# Mutating a nanobody against a PqqD family protein

The target is a PqqD family protein from an Oscillospiraceae bacterium.

Target sequence: MPPWWPFRECKRRIDMIRSDEFIKRKIGTQFVIVAVGTASKKFSGMISVNSTGSFIWDQLEKNITMDELVAALTDYYDIDAETARRDAEGFVDTLKGVGAIAE

Starting nanobody, numbered sequentially: DVQLVESGGGSVQAGGSLRLSCAASGRTSSIDAMAWFRQAPGKEREFVVAIDLSDGSTSYADSVKGRFTISVDNAKDTVYLQMNSLKPEDTAVYYCAAIRLSGSRQWSVNYWGLGTQVTVSS

Folding the sequences together gives this model.
């Protein structure tokens, strides 16, 4: 097997950043993330989020790794890292599915 | 498992009024907010207005403030959009949306229906 086989000392940095074709709007005590531009033709819906989901969205304004996003969640909220990672991964996967994460 | 039915669209001259309705059925007790969006021919779908069902607070797009009013019935399963002082620029298909967020979820994906056509002629 090639030297790429896993757990190499060097970490791969995988940056994530939200697409500028999605906007967040506040509705009362809640937020929605709505596709605009070309994205609105591909995704006929919206994503509602609570304050925690809104926080994750805000962190995605600039390039961030999953490890950094999890650290931001555990620094801001009283939650353990395993819970923070599960929630962040699930939300980021949803965002990727609707095209809300820029490539 | 929530169905939304928009109605009340039609044709009207500029300066006129229309009242849209959105009836929700199914598991409506989990709806946290209701919203209207619109899409004009050749344009992007845009936010118009929403109402938070827990406290009645509203959010309006700048282009409709002072002209449009959202309201909800006592049972919170019908939402209305009163559209006054209509302009040709308001011509669009209007979509209703229900925003559902369970207490333990950080997010949910929501969809909208077929919409109702509003046409404002000059």
């Amino acid at each position: 097997m090639p030297p790429w086989w896993p757990f190499r000392e060097c970490k791969r940095r995988i940056d994530m950043i939200r697409s500028d074709e999605f906007i967040k709007r506040k509705i009362g005590t809640q937020f929605v993330i709505v596709a605009v531009g070309t994205a609105s033709k591909k995704f006929s819906g919206m994503i509602s989020v609570n304050s925690t989901g809104s926080f994750i969205w805000d962190q995605l304004e600039k390039n961030i790794t999953m490890d950094e996003l999890v650290a931001a969640l555990t620094d801001y909220y009283d939650i353990d890292a395993e819970t923070a990672r599960r929630d962040a991964e699930g939300f980021v996967d949803t965002l990727k599915g609707v095209g809300a994460i820029a490539e | 498992d929530v169905q939304l039915v928009e109605s009340g669209g039609g044709s009207v001259q500029a300066g006129g009024s229309l009242r849209l309705s959105c009836a929700a059925s199914g598991r409506t007790s989990s709806i946290d907010a209701m919203a209207w969006f619109r899409q004009a021919p050749g344009k992007e779908r845009e936010f118009v207005v929403a109402i938070d069902l827990s406290d009645g607070s509203t959010s309006y797009a700048d282009s409709v403030k002072g002209r449009f009013t959202i309201s909800v019935d006592n049972a919170k399963d019908t939402v209305y959009l009163q559209m006054n002082s209509l302009k040709p620029e308001d011509t669009a298909v209007y979509y209703c949306a229900a925003i559902r967020l369970s207490g333990s979820r950080q997010w949910s994906v929501n969809y909208w229906g077929l919409g109702t056509q509003v046409t404002v002629s000059s």

All structures and binding outcomes here are predictions from modelled interfaces, not measurements.

## Gln106 to Asp

Q: What is the predicted outcome of mutating the binder's Gln106 to Asp?

A: No meaningful shift. Neither the starting design nor this candidate, with its added negative charge in the CDR3 loop, docks convincingly. The starting design remains the parent sequence, the best so far.

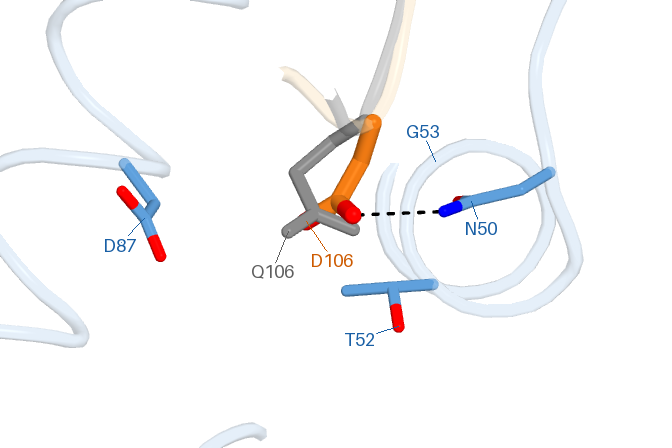
Gln106 to Asp, with the old side chain gray, the new one orange, and the target's Asn50, Thr52, Gly53 and Asp87 blue. These views use one predicted model apiece and draw its polar contacts as dashes; the description keeps to bonds found in a majority of the models.

## Tyr111 to Gln

Q: How does the Tyr111 to Gln candidate bind compared with the parent sequence?

A: More weakly, by prediction. CDR3 loses an aromatic ring, but without a reliable pose no contact explains the decline.

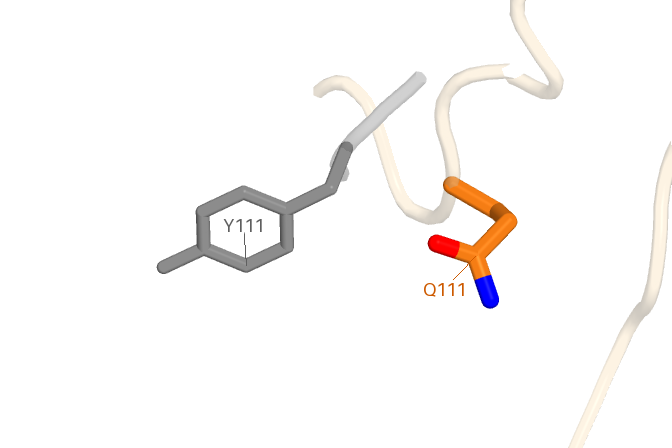
Tyr111 to Gln, with no target residue near enough to draw.

## Ala33 to Leu, Arg105 to Leu, Asn110 to Asp

Q: If we introduce Ala33 to Leu, Arg105 to Leu and Asn110 to Asp, should the binder improve?

A: No, expect a decline. CDR1 gains bulk and CDR3 becomes more negative, but the placement stays uncertain and the three effects cannot be separated.

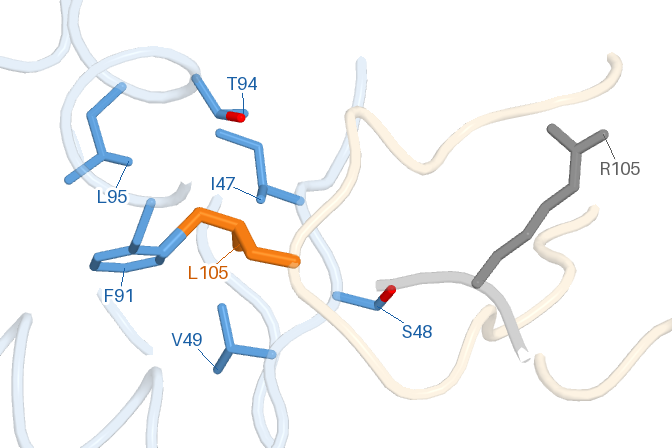
Arg105 to Leu, with target residues including Ile47, Val49 and Phe91.

## Tyr111 to His

Q: Does Tyr111 to His raise, lower or preserve binding?

A: It lowers predicted binding, again without a settled pose. Like glutamine, histidine is smaller and more polar than tyrosine, suggesting that the larger ring is useful at this CDR3 position.

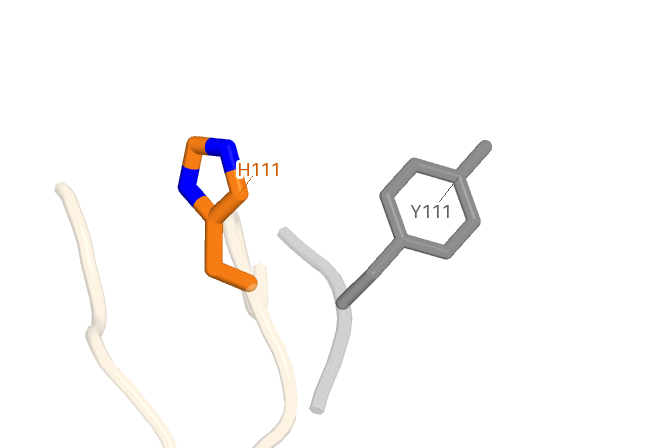
Tyr111 to His, with no target residue within drawing range.

## Arg105 to Phe

Q: How is binding affected by Arg105 to Phe?

A: Negatively, in the model. A hydrophobic ring replaces a flexible positive side chain in CDR3, and no trustworthy contacts show why that hurts.

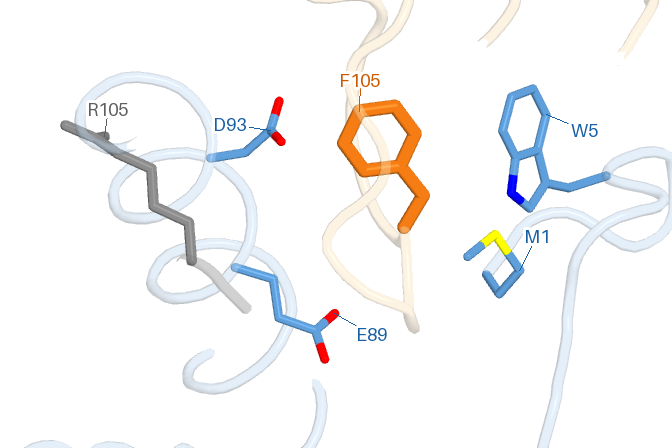
Arg105 to Phe, with the target's Met1, Trp5, Glu89 and Asp93.

## Asp55 to Phe, Ser108 to Ala

Q: Are Asp55 to Phe and Ser108 to Ala likely to reinforce the interaction?

A: No, they are predicted to undermine it. CDR2 and CDR3 each lose a polar group, and the docking is too uncertain to blame either.

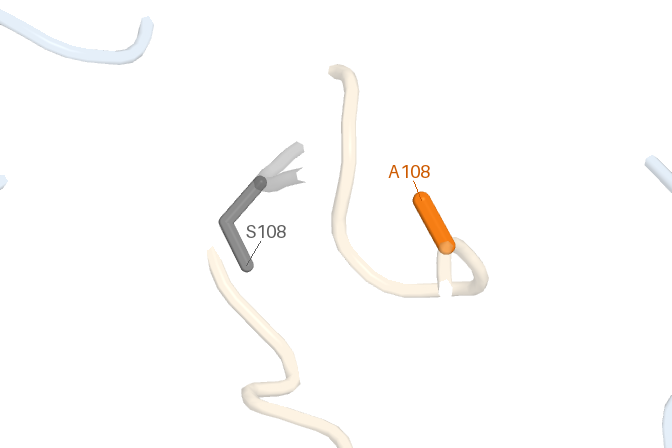
Ser108 to Ala, with no target residue close enough to show.

## Ser59 to Tyr, Ser108 to Gly

Q: What is the binding outcome of Ser59 to Tyr with Ser108 to Gly?

A: A predicted reduction. Tyrosine adds bulk to CDR2 and glycine may loosen CDR3, but no dependable pose supports either explanation.

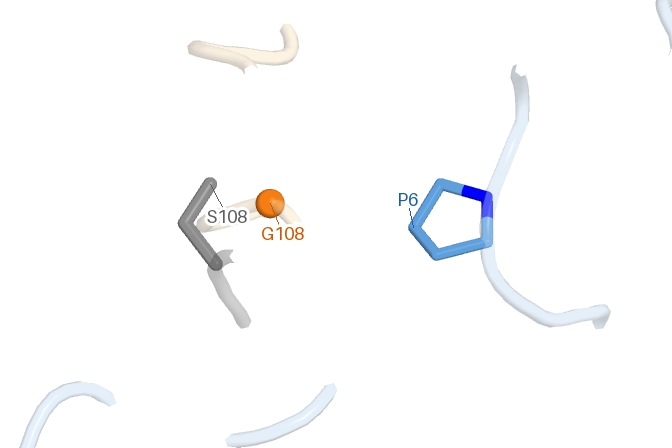
Ser108 to Gly, with the target's Pro6.

## Ile99 to Val

Q: How does the Ile99 to Val candidate compare with the parent sequence?

A: It is predicted to bind more weakly. The pose is unresolved, though the shorter CDR3 side chain may offer too little hydrophobic surface.

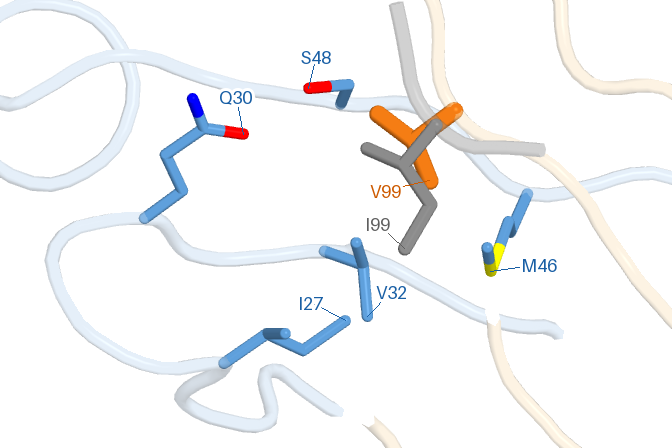
Ile99 to Val, with target residues including Ile27, Val32 and Met46.

## Ile99 to Leu, Leu101 to Phe

Q: Should we expect Ile99 to Leu and Leu101 to Phe to improve the binder?

A: No, expect no meaningful change. Both CDR3 positions stay hydrophobic, and the binder still finds no clear placement.

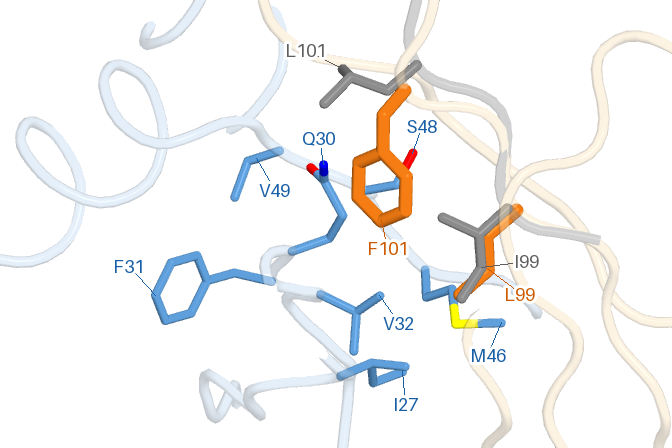
Ile99 to Leu and Leu101 to Phe, with target residues including Val32, Met46 and Val49.

## Leu101 to Pro

Q: Does Leu101 to Pro raise, lower or preserve binding?

A: It roughly preserves predicted binding. This candidate does take up a pose, with the CDR3 proline just grazing the target's Gln30, but it does not displace the parent sequence.

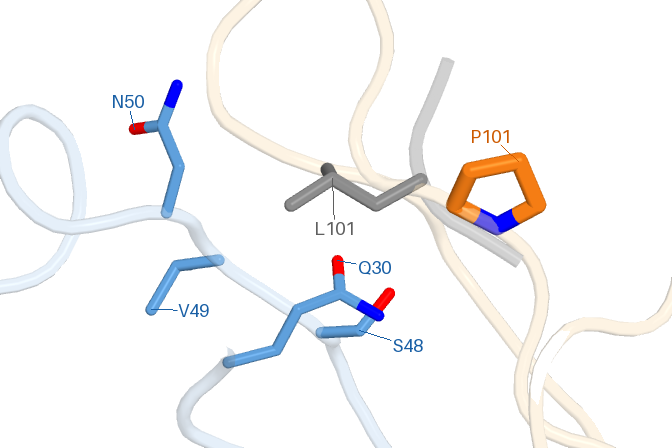
Leu101 to Pro, with the target's Gln30, Ser48, Val49 and Asn50.

## Gln106 to Leu, Asn110 to Leu

Q: How do Gln106 to Leu and Asn110 to Leu affect binding?

A: Negatively, by prediction. CDR3 gives up two amides capable of hydrogen bonding, though no credible pose shows whether that is the cause.

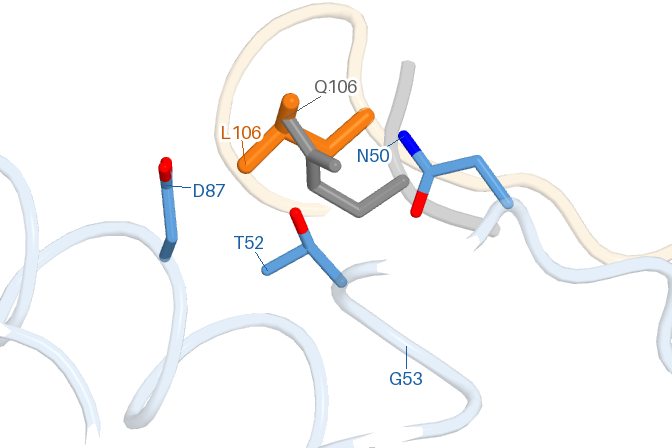
Gln106 to Leu, with the target's Asn50, Thr52, Gly53 and Asp87.

## Asp32 to Asn, Gln106 to Asn

Q: Are Asp32 to Asn and Gln106 to Asn likely to reinforce the interaction?

A: Yes, the model predicts so, and a defined pose emerges where the parent had none. In CDR1, Asn32 rests against the target's Gln30. In CDR3, Asn106 pairs backbones with the target's Asn50, forms another hydrogen bond to it, and packs against it and Thr52. A short, neutral amide may suit this polar patch, although the mutations share the credit. Both enter the parent sequence.

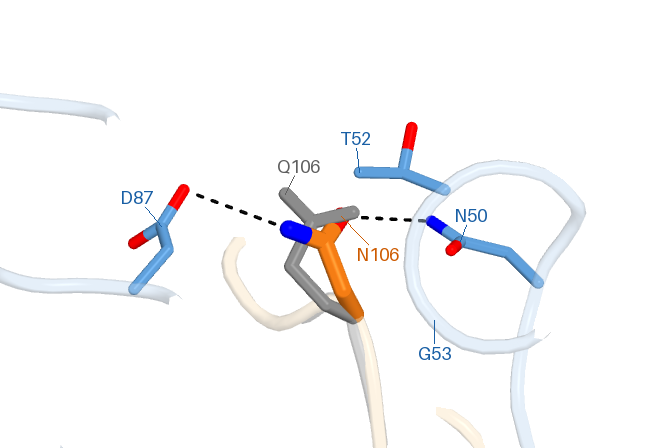
Gln106 to Asn, with the target's Asn50, Thr52, Gly53 and Asp87.

## Ser57 to Gly, Ile99 to Leu, Asn110 to Leu

Q: What is the outcome of Ser57 to Gly, Ile99 to Leu and Asn110 to Leu?

A: A large predicted reduction, with the pose lost. In the parent, Ser57 in CDR2 only brushes the target's Gly28, while Ile99 packs against the target's Val32 and Met46. Asn110 pairs backbones with that Met46 and hydrogen bonds to the target's Ser48. Leucine has no side-chain hydrogen bonding, making position 110 a plausible but unproven culprit.

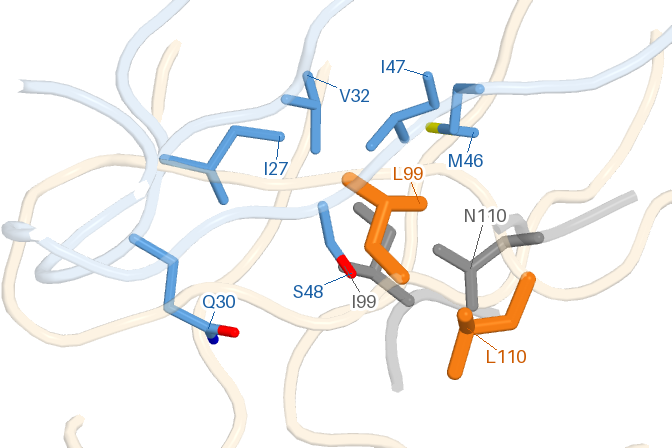
Ile99 to Leu and Asn110 to Leu, with target residues including Val32, Met46 and Ser48.

## Ser108 to Glu

Q: How does the Ser108 to Glu candidate bind compared with the parent sequence?

A: Far more tightly, by prediction. This CDR3 residue keeps its backbone pairing with the target's Ser48 but loses a second hydrogen bond there. Elsewhere, the binder's Phe37 moves from the target's Val34 to Ile27, and the binder's Ile99 trades the target's Met46 for Ile27 and Gln30. The glutamate gains no contact of its own, so the benefit may be indirect. It joins the parent sequence.

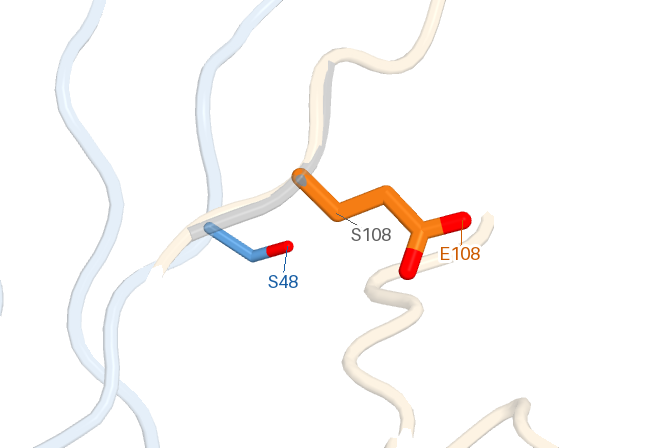
Ser108 to Glu, with the target's Ser48.

## Arg105 to Leu

Q: If we introduce Arg105 to Leu alone, should the binder improve?

A: No, expect a steep decline and an unresolved pose. Arg105 makes only glancing contact with the target's Asn50, which cannot explain so large an effect. Since phenylalanine also fared poorly here, charge or polarity may matter to the loop.

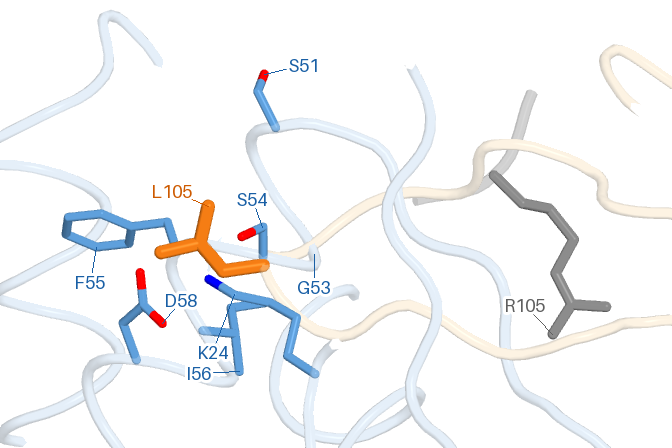
Arg105 to Leu, with target residues including Ser51, Ser54 and Asp58.

## Asn32 to Ser, Ala33 to Val, Leu101 to Met

Q: Do Asn32 to Ser, Ala33 to Val and Leu101 to Met raise, lower or preserve binding?

A: They raise predicted binding. Ser32 hydrogen bonds to the target's Gln30, where asparagine only packed. Val33 lightly touches the target's Ile27 and Thr29 as well as Gln30, which alanine already grazed. Flexible Met101 keeps leucine's packing against the target's Val49 and Asn50 and adds Ser48.

The binder's Asp52 also gains packing against the target's Thr29, while Ile99 regains the target's Met46 and Asn110 adds a hydrogen bond to its backbone. The fit seems closer overall, with no single mutation isolated. All three pass into the parent sequence.

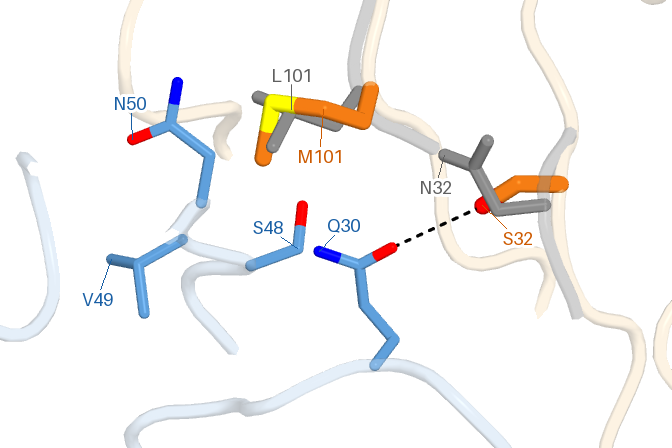
Asn32 to Ser and Leu101 to Met, with the target's Gln30, Ser48, Val49 and Asn50.

## Ala35 to Lys, Ser59 to Asp, Val109 to Phe

Q: How is binding affected by Ala35 to Lys, Ser59 to Asp and Val109 to Phe?

A: Negatively, in the model, and the pose changes. Ala35 in CDR1 and Ser59 in CDR2 skim the target's Ile27 and Gly28, respectively, but their charged replacements hold no steady contact. Val109 packs against the target's Phe43, whereas Phe109 lies against the target's Ile47, Val49, Phe91, Thr94, Leu95 and Val98. More contact at one residue does not guarantee a better interface, and the parent sequence stays.

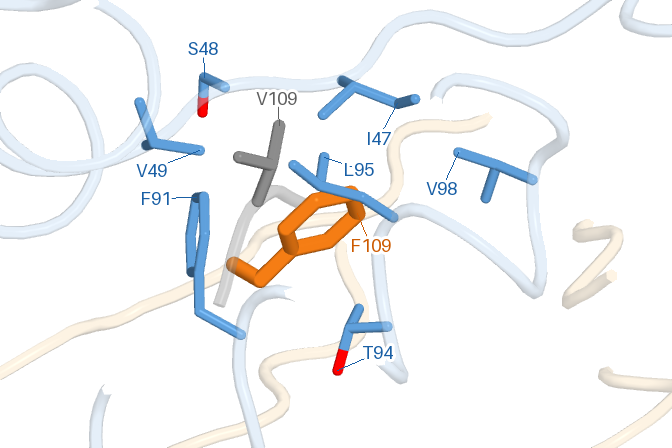
Val109 to Phe, with target residues including Ile47, Phe91 and Leu95.

## Trp107 to Gln

Q: Is Trp107 to Gln likely to reinforce the interaction?

A: No, it is predicted to undermine it severely, leaving no reliable pose. Trp107 in CDR3 packs against the target's Ile47, Gly90, Phe91 and Thr94, and hydrogen bonds to Thr94. Glutamine can hydrogen bond too, but probably cannot cover this largely hydrophobic patch between strand and helix.

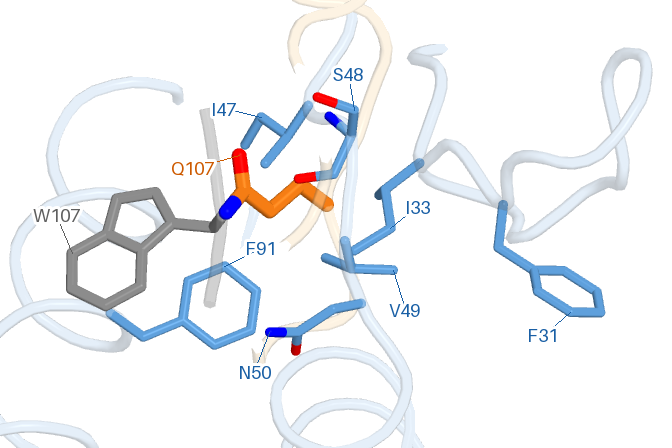
Trp107 to Gln, with target residues including Ile47, Val49 and Phe91.

## What the predictions favor

The best design overall carries Ser32, Val33, Met101, Asn106 and Glu108. It has a confidently modelled interface and is predicted to bind far better than the start.

Final sequence: DVQLVESGGGSVQAGGSLRLSCAASGRTSSISVMAWFRQAPGKEREFVVAIDLSDGSTSYADSVKGRFTISVDNAKDTVYLQMNSLKPEDTAVYYCAAIRMSGSRNWEVNYWGLGTQVTVSS

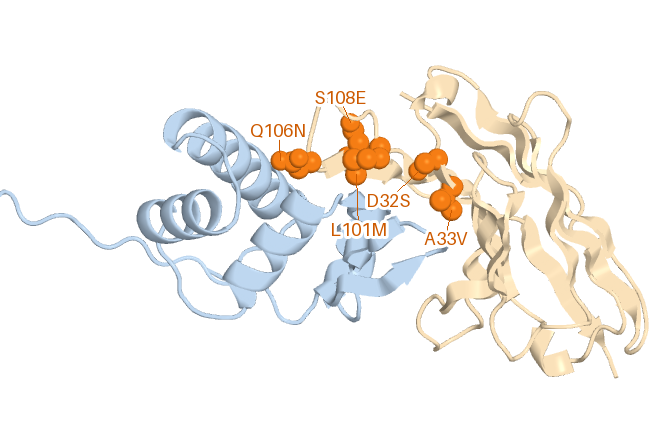
The final complex, with the target pale blue, the binder pale orange and side chains that differ from the start as orange spheres.

The predictions favor a binder that runs along the target's Ser44 to Asn50 segment, with Trp112, Asn110, Glu108 and Asn106 pairing backbones with the target's Ser44, Met46, Ser48 and Asn50, respectively. Asparagine suits positions 106 and 110, adding hydrogen bonds to the target's Asn50 and Asp87 from the first and Ser48 from the second. Glutamate is favored at 108, for reasons its contacts leave open.

Hydrophobic packing appears to support this pairing. Position 107 calls for a large aromatic against the target's Ile47 and Phe91. The binder's Phe37, Phe47 and Ile99 gather around the target's Ile27, Val109 and Tyr111 cover the target's Phe43, and Met101 lies along the target's Ser48 to Asn50. At the edge, the binder's small polar Ser32 and Asp52 hydrogen bond to the target's Gln30 and Thr29.

The predictions argue against shrinking Trp107, Tyr111 or Ile99, and against making Arg105 hydrophobic despite its slight contact. Replacing Asn110, or combining charges at 35 and 59 with a bulky residue at 109, also looks unfavorable, though that evidence comes only from grouped mutations.